Mutating a minibinder against PilP

The target is the type IV pilus biogenesis protein PilP from Xanthomonadales.

Target sequence: MLMRRLLPSLLYLLAPTLAAQPLLHACASVAEPAARLACYDKAFPPPPAVHAAAAEKAQADFGLAKPHEPLLNPGQTHEQAAPERIESRVVKVEYGRAGQRSFTLENGQVWTQAESRSSGHVQAGDNVQLRKGLLGSYVLVTPAGVRLGVRRMR

Starting binder: SVQEQLDELNDQDMRVFLRFIREVLEATGLEEPSPEQFARLLQQFIQFSKEYMQYREEQGIEGPVNDDDAVEFMMKKWREQ

Backbone model:
Amino acid sequence: MLMRRLLPSLLYLLAPTLAAQPLLHACASVAEPAARLACYDKAFPPPPAVHAAAAEKAQADFGLAKPHEPLLNPGQTHEQAAPERIESRVVKVEYGRAGQRSFTLENGQVWTQAESRSSGHVQAGDNVQLRKGLLGSYVLVTPAGVRLGVRRMR
Amino acid sequence: SVQEQLDELNDQDMRVFLRFIREVLEATGLEEPSPEQFARLLQQFIQFSKEYMQYREEQGIEGPVNDDDAVEFMMKKWREQ
Repeated sequence: MLMRRLLPSLLYLLAPTLAAQPLLHACASVAEPAARLACYDKAFPPPPAVHAAAAEKAQADFGLAKPHEPLLNPGQTHEQAAPERIESRVVKVEYGRAGQRSFTLENGQVWTQAESRSSGHVQAGDNVQLRKGLLGSYVLVTPAGVRLGVRRMR
Repeated sequence: SVQEQLDELNDQDMRVFLRFIREVLEATGLEEPSPEQFARLLQQFIQFSKEYMQYREEQGIEGPVNDDDAVEFMMKKWREQ
């Protein structure tokens, strides 16, 4: 009876001593925080859910002059290339003081005409496409295919 | 196709492209490009636009593209070829 109780207690004492020193990953010695994260991301690649979040962020950042900080480090996994285009429904069209239209999209983005052209009809409920131009300006394509120069406001 | 590429240009792209063509024609003494020259200049414009935007990013240049600066960059690239 007494010897059986001492054996379980000895095993419990040995279990804490089997808790090995944590092995320091080589990435832990990288001083610069972004480089350390890149090191860990290479060793432990981000799962599909993080890639999906990065793709959604790329859509949400479309047209911003300063994109938000990336969710993924460059060159480790895809950092989503900015999409060539996005599509959304227009929920509101407003006119500015100079006659330029502002388009509030269902995706939450607001885009304003760069020039006050009256051509290219757009109304609430229309589906529109936003594309990046070669020199960093943007185009809204109306349902009729008319291209309007636009700038992201929000 | 050339037409498809032209259809993708917005007002600023087209404005800078036409200035680029004019500068090249002046530099070469031509009054107008042949269809083949036009297609080549359009492809060069598309490529130089990408290179210019990369250059701006590398230099930390922000804000709207200035047409004069873009044309100057493209003419420099064109002369180096």

All structures and binding effects described here are computed predictions, and none was measured in a laboratory.

1. The first mutant combines M53F and E62I. The binder's Met53, in helix 3, rests against target Leu135, while its loop residue Glu62 forms a salt bridge with target Lys66. Against the target, this variant is predicted to perform far worse than the starting design, which remains the running best. No reliable bound arrangement emerges, so there are no new contacts to read. A rigid ring may fit poorly beside Leu135, or the lost charge may matter, but the two effects cannot be separated.

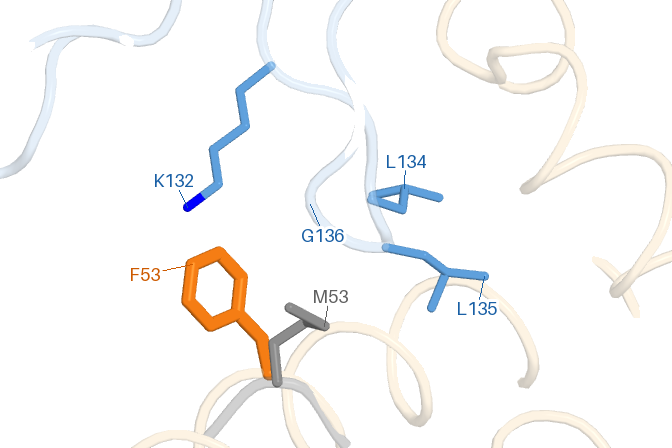
M53F laid onto the earlier design's pose, with the old side chain gray, the new one orange, and target Lys132, Leu134, Leu135 and Gly136 blue. Dashes in these pictures mark polar contacts in a single prediction; the description keeps to bonds found in a majority of the models.

2. D13W replaces a helix 2 aspartate that sits against target Gly133 and Leu134 and hydrogen-bonds to the backbone of Leu134 and Leu135. Due to D13W, the predicted interaction is severely undermined, and the mutation is dropped. The binder can no longer be placed with confidence. A small carboxylate can accept hydrogen bonds from neighbouring backbone NH groups, so it probably anchors this target loop in a way that a bulky indole cannot.

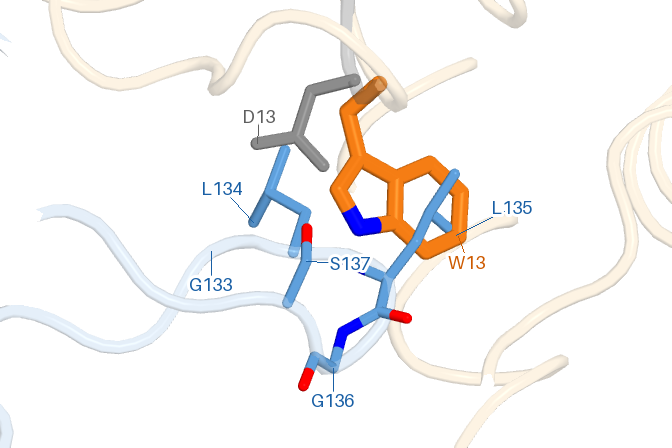
D13W superimposed on the earlier pose, beside the target loop from Gly133 to Ser137.

3. S49A and Y52L both lie in helix 3, where Ser49 touches target Leu134 and Tyr52 only grazes target Leu135. With this pair, the binder is predicted to bind the target more tightly, and both mutations are kept. Ala49 and Leu52 make much the same contacts as before, but binder Glu62 now reaches target Ala65, and binder Pro64 meets target Gly136 and Ser137. Less polar side chains near the two leucines, or less bulk at position 52, may let the binder's loop settle closer.

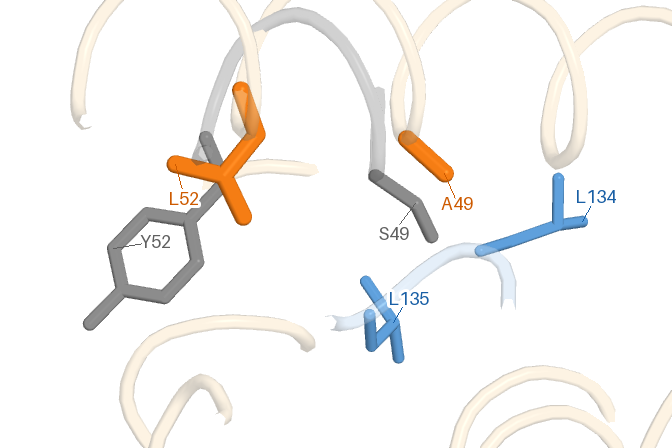
S49A and Y52L with target Leu134 and Leu135.

4. This mutant carries D13L, M53D and V65R. Binder Asp13 holds the backbone of target Leu134 and Leu135, Met53 touches Leu135, and the binder's loop residue Val65 both touches Leu135 and shares a backbone hydrogen bond with it. When these are introduced into the running best, predicted binding declines sharply, and none is kept. No credible pose is found. Losing the aspartate's hydrogen bonds and placing charges around a leucine are both plausible causes.

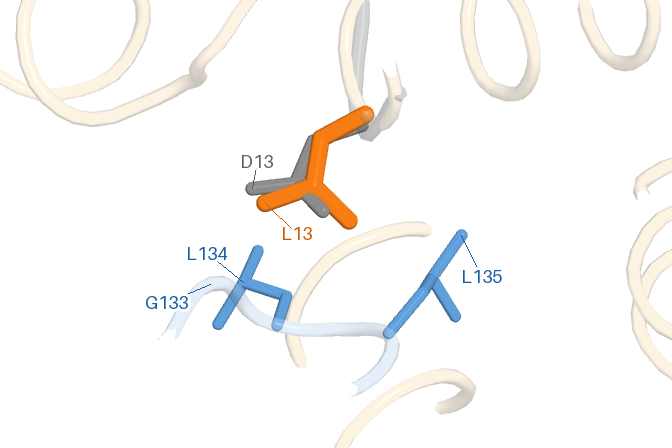
D13L laid onto the earlier pose, near target Gly133, Leu134 and Leu135.

5. L9M, N10T and Q12H alter the first loop and the start of helix 2. Leu9 touches target Leu134, Asn10 touches target Val139, and Gln12 lies against target Leu135 and Ser137. Asn10 and Gln12 also hydrogen-bond to that serine. For the binder in complex with the target, the combination is predicted to enhance affinity, and it becomes the running best. Met9 gives up Leu134 and bonds through its backbone to target Arg147. Thr10 keeps Val139 and the Ser137 side chain but loses a bond to the serine's backbone, while His12 preserves the glutamine's contacts. Target Leu135 gains binder Phe45 as a neighbour and loses binder Ala70. The segment may simply fit better, though no single mutation can take the credit.

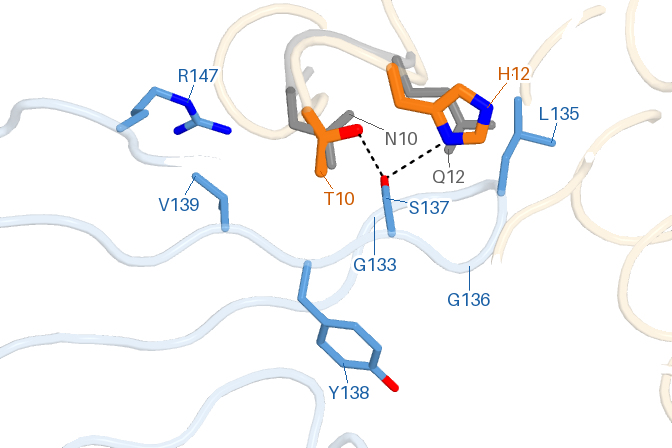
N10T and Q12H with target residues including Leu135, Ser137, Val139 and Arg147.

6. E31R reverses the charge of a binder loop residue that has no lasting contact with PilP. Against the target, the E31R variant is expected to perform on par with the running best, which stands. Arg31 finds no partner either, so this position probably lies too far away for its charge to matter. The backbone bond from binder Met9 to target Arg147 disappears at no evident cost.

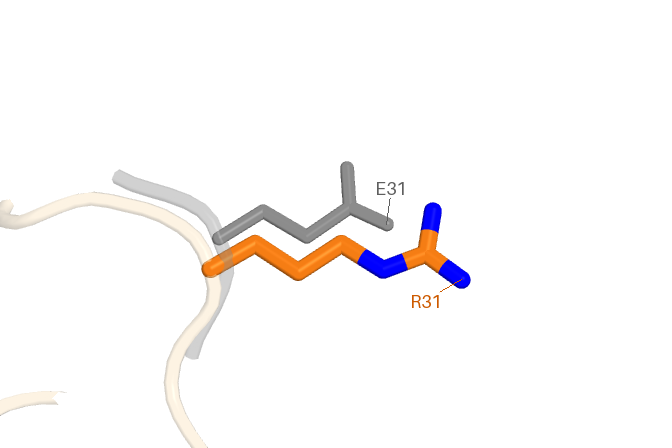
E31R, with no target residue near enough to be drawn.

7. Next come M9E, H12Y and V16M. The Met9 backbone bonds to target Arg147, His12 touches target Leu135 and hydrogen-bonds to target Ser137, and Val16 in helix 2 also touches Leu135. Due to these mutations, the modelled interaction is undermined, so they are discarded. Tyr12 and Met16 retain the packing, but position 12 loses its hydrogen bond and the binder shifts. Binder Glu9 and Asp11 form salt bridges with Arg147, while binder Asp7 loses its backbone bond to that arginine and binder Glu8 parts from target Arg85 and Arg131. The new charge pairs apparently do not make up for the disturbed fit.

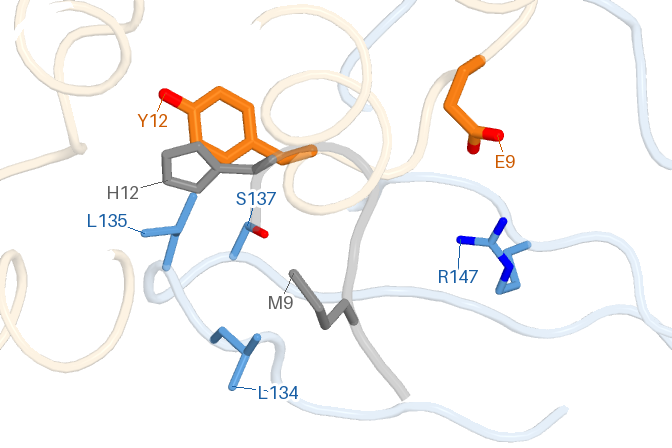
H12Y and M9E with target Leu134, Leu135, Ser137 and Arg147.

8. T10D changes the loop threonine that hydrogen-bonds to target Ser137 and leans on target Val139. With T10D, the binder is predicted to bind about as well as the running best, so Thr10 stays. Asp10 keeps the Val139 contact without the hydrogen bond, and binder Ala70 replaces Phe45 against target Leu135. That hydrogen bond therefore looks dispensable.

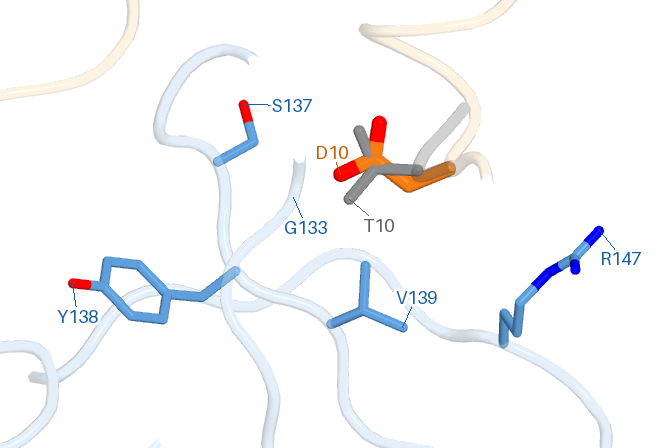
T10D with target Gly133, Ser137, Tyr138, Val139 and Arg147.

9. E8V, D13Y and F45Y span three helices. Glu8 pairs with target Arg85 and Arg131, Asp13 bonds to the backbone of target Leu134 and Leu135, and Phe45 lies against both leucines. When the trio is introduced into the running best, computed binding falls steeply, and the mutant is set aside. Its placement is too uncertain to give contacts. The loss of Asp13 is the leading suspect, given D13W, although the other mutations may contribute.

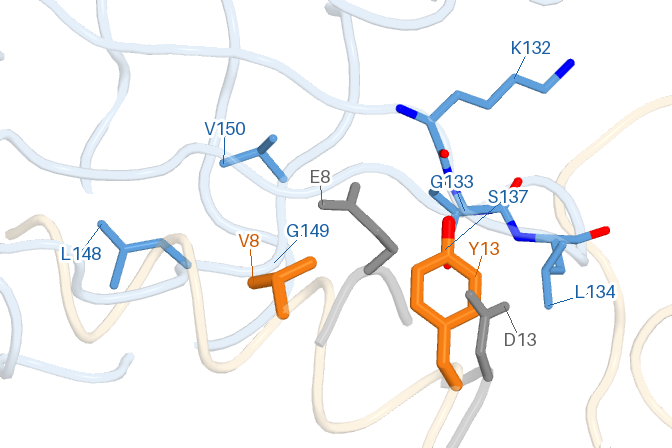
D13Y and E8V overlaid on the earlier pose, with target residues including Lys132, Gly133, Leu134 and Ser137.

10. This mutant combines M9L, L30Q and Q37E. Met9 contacts target Arg147 through its backbone, while Leu30 in a loop and Gln37 in helix 3 make no persistent target contact. For the binder in complex with the target, the change is predicted to be affinity-neutral, and it is not carried forward. Leu9 keeps the backbone bond and touches target Leu134, and Gln30 and Glu37 stay off the interface. Leucine and methionine seem interchangeable here, as befits a bond made by the main chain.

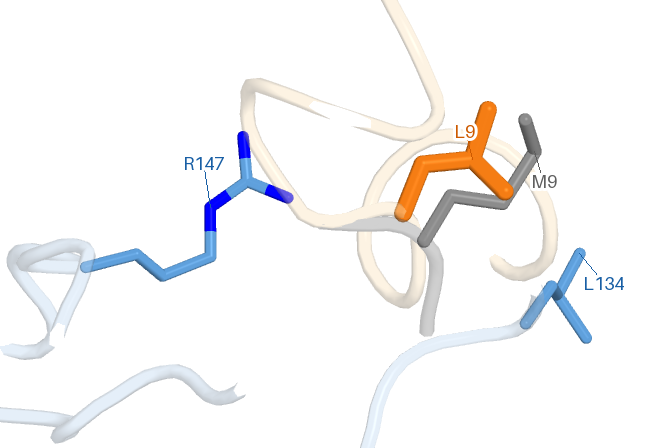
M9L with target Leu134 and Arg147.

11. D11P sits at the start of helix 2. Asp11 pairs with target Arg117 in the starting design but has no stable partner in the running best. Against the target, the D11P variant is predicted to perform better, and it becomes the running best. Pro11 nestles against target Val139 and Gly149. Binder Asp7 gains a salt bridge to target Arg147 as binder Met9 loses its bond there, and binder Thr10 reaches target Tyr138. Proline is well tolerated at the beginning of a helix, and its nonpolar ring probably suits this patch of strand better than a carboxylate does.

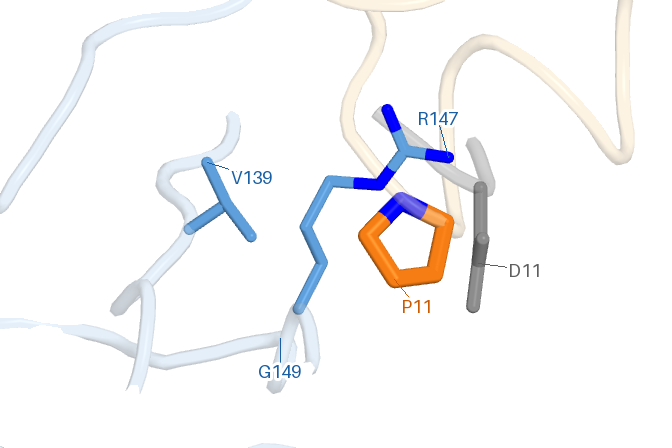
D11P with target Val139, Arg147 and Gly149.

12. E8Q and D13V remove two charges: Glu8, which bridges to target Arg85 and Arg131, and Asp13, which grips the backbone of target Leu134 and Leu135. Due to this pair, the predicted interaction is greatly weakened, and neither is kept. Val13 still touches both leucines, but its side chain cannot hydrogen-bond to them. The binder moves, bringing Gln8 onto target Val139 and Arg147 and breaking the bonds from binder Asp7 to target Arg131 and Arg147. Nonpolar contact at position 13 seems a poor substitute for the hydrogen bonds, though E8Q may share the blame.

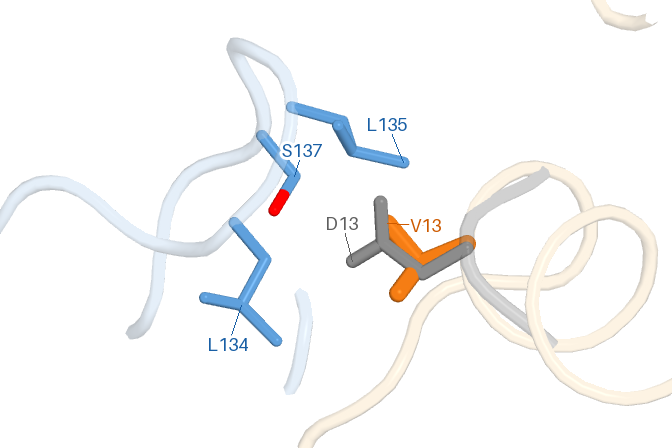
D13V with the old binder laid onto the new pose, beside target Leu134, Leu135 and Ser137.

13. L18Q changes a helix 2 residue with no regular target contact, and A49S restores serine where alanine now touches target Leu135. With both, the binder is expected to bind much like the running best, which is unchanged. Gln18 stays out of contact, and Ser49 touches target Leu134 and Leu135. Either small residue seems to fit, hinting that the gain in mutant 3 may owe more to Y52L.

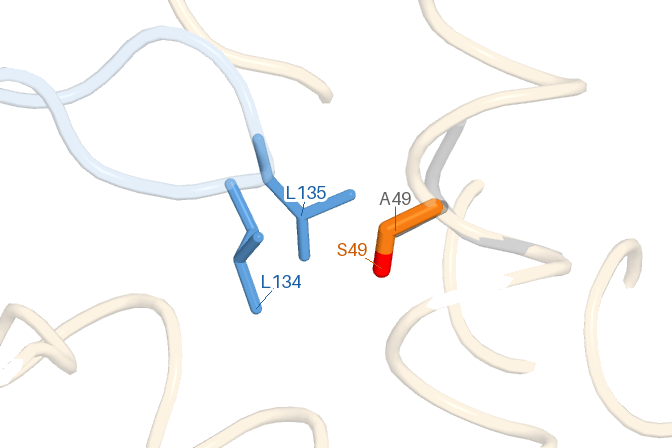
A49S with target Leu134 and Leu135.

14. E62F replaces the loop glutamate that now rests against target Ala65 and Lys66. When E62F is introduced into the running best, predicted binding holds steady, and Glu62 is retained. Phe62 touches the same two residues, and binder Ile46 picks up target Leu134. The charge appears unnecessary here, which casts suspicion on M53F in mutant 1, although the background and the substitution differ.

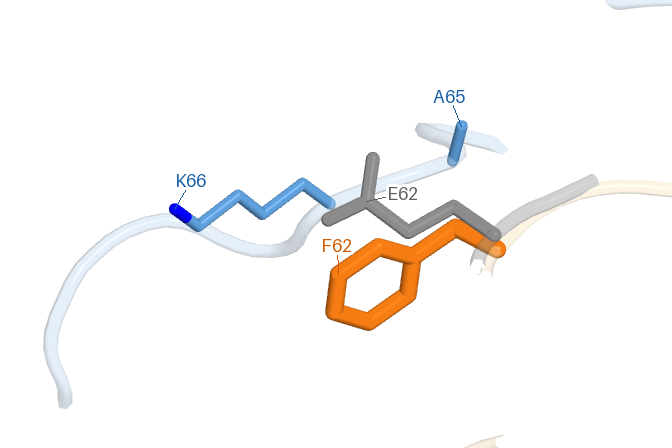
E62F with target Ala65 and Lys66.

15. H12Q returns glutamine to the helix 2 site where histidine touches target Leu135 and Ser137 and hydrogen-bonds to the serine. For the binder in complex with the target, H12Q is computed to be affinity-neutral, so His12 stays. Gln12 keeps both packing contacts but lacks the hydrogen bond. Among other small changes, binder Val65 loses its backbone bond to Leu135 and binder Ile46 meets target Leu134. Packing may count for more than hydrogen bonding at position 12, so that lost bond alone is unlikely to explain mutant 7.

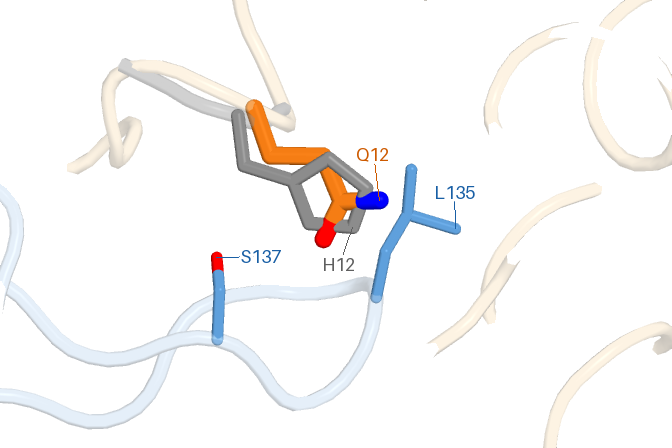
H12Q with target Leu135 and Ser137.

16. E8P replaces the glutamate at the end of helix 1 that forms salt bridges with target Arg85 and Arg131. Against the target, the E8P variant is predicted to perform on par with the running best, and it is not adopted. Pro8 only brushes target Arg131, Lys132 and Gly133. Binder Asp7 gains a salt bridge with Arg131, which may offset the loss.

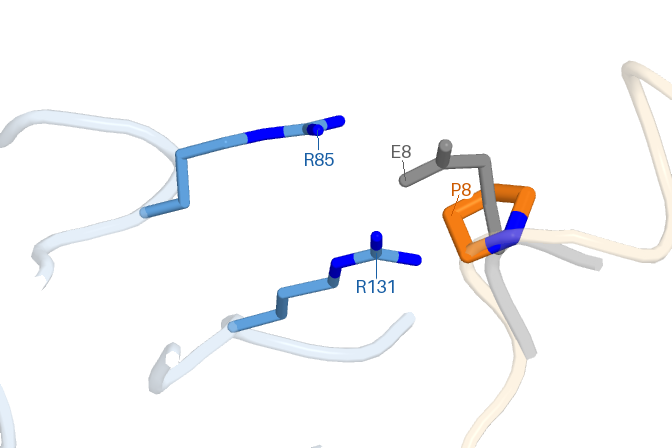
E8P with target Arg85 and Arg131.

The best design overall is mutant 11, which carries L9M, N10T, D11P, Q12H, S49A and Y52L. It is predicted to bind far better than the starting design, and its interface is modelled with confidence.

Final binder: SVQEQLDEMTPHDMRVFLRFIREVLEATGLEEPSPEQFARLLQQFIQFAKELMQYREEQGIEGPVNDDDAVEFMMKKWREQ

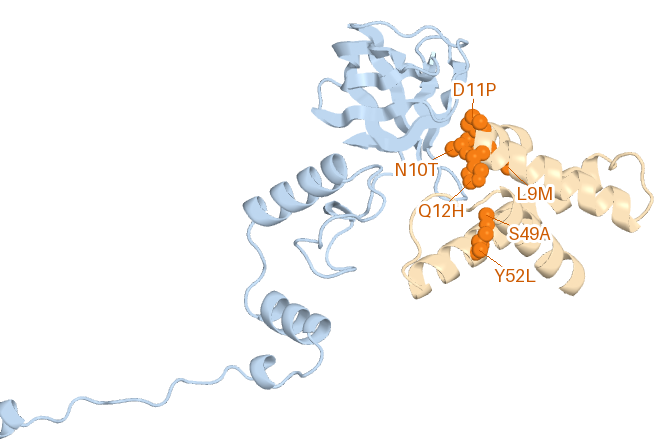
The final complex, with the target pale blue, the binder pale orange, and side chains that differ from the start as orange spheres.

The predictions favor a binder built around the target's Gly133 to Ser137 loop. Keep aspartate at binder position 13 to hydrogen-bond to that loop's backbone, since every mutant lacking it fares far worse. Surround target Leu134 and Leu135 with nonpolar side chains, here binder Val16, Phe45, Met53 and Val65, with a small residue at 49 and possibly leucine at 52. Binder Pro11, against target Val139 and Gly149, gives the only predicted gain traced to a single mutation.

An acidic residue at binder position 7 or 8 suits the nearby target arginines, though Glu8 itself is replaceable. There is also latitude at binder positions 9 (methionine or leucine), 10 (threonine or aspartate), 12 (histidine or glutamine) and 62 (glutamate or phenylalanine). The predictions argue against hydrophobic or aromatic residues at 13. Less certainly, because these mutations come in groups, they also disfavor a ring or charge at 53, a charge at 65, and the combination of Glu9, Tyr12 and Met16. The mutations tried away from the interface bring no predicted benefit.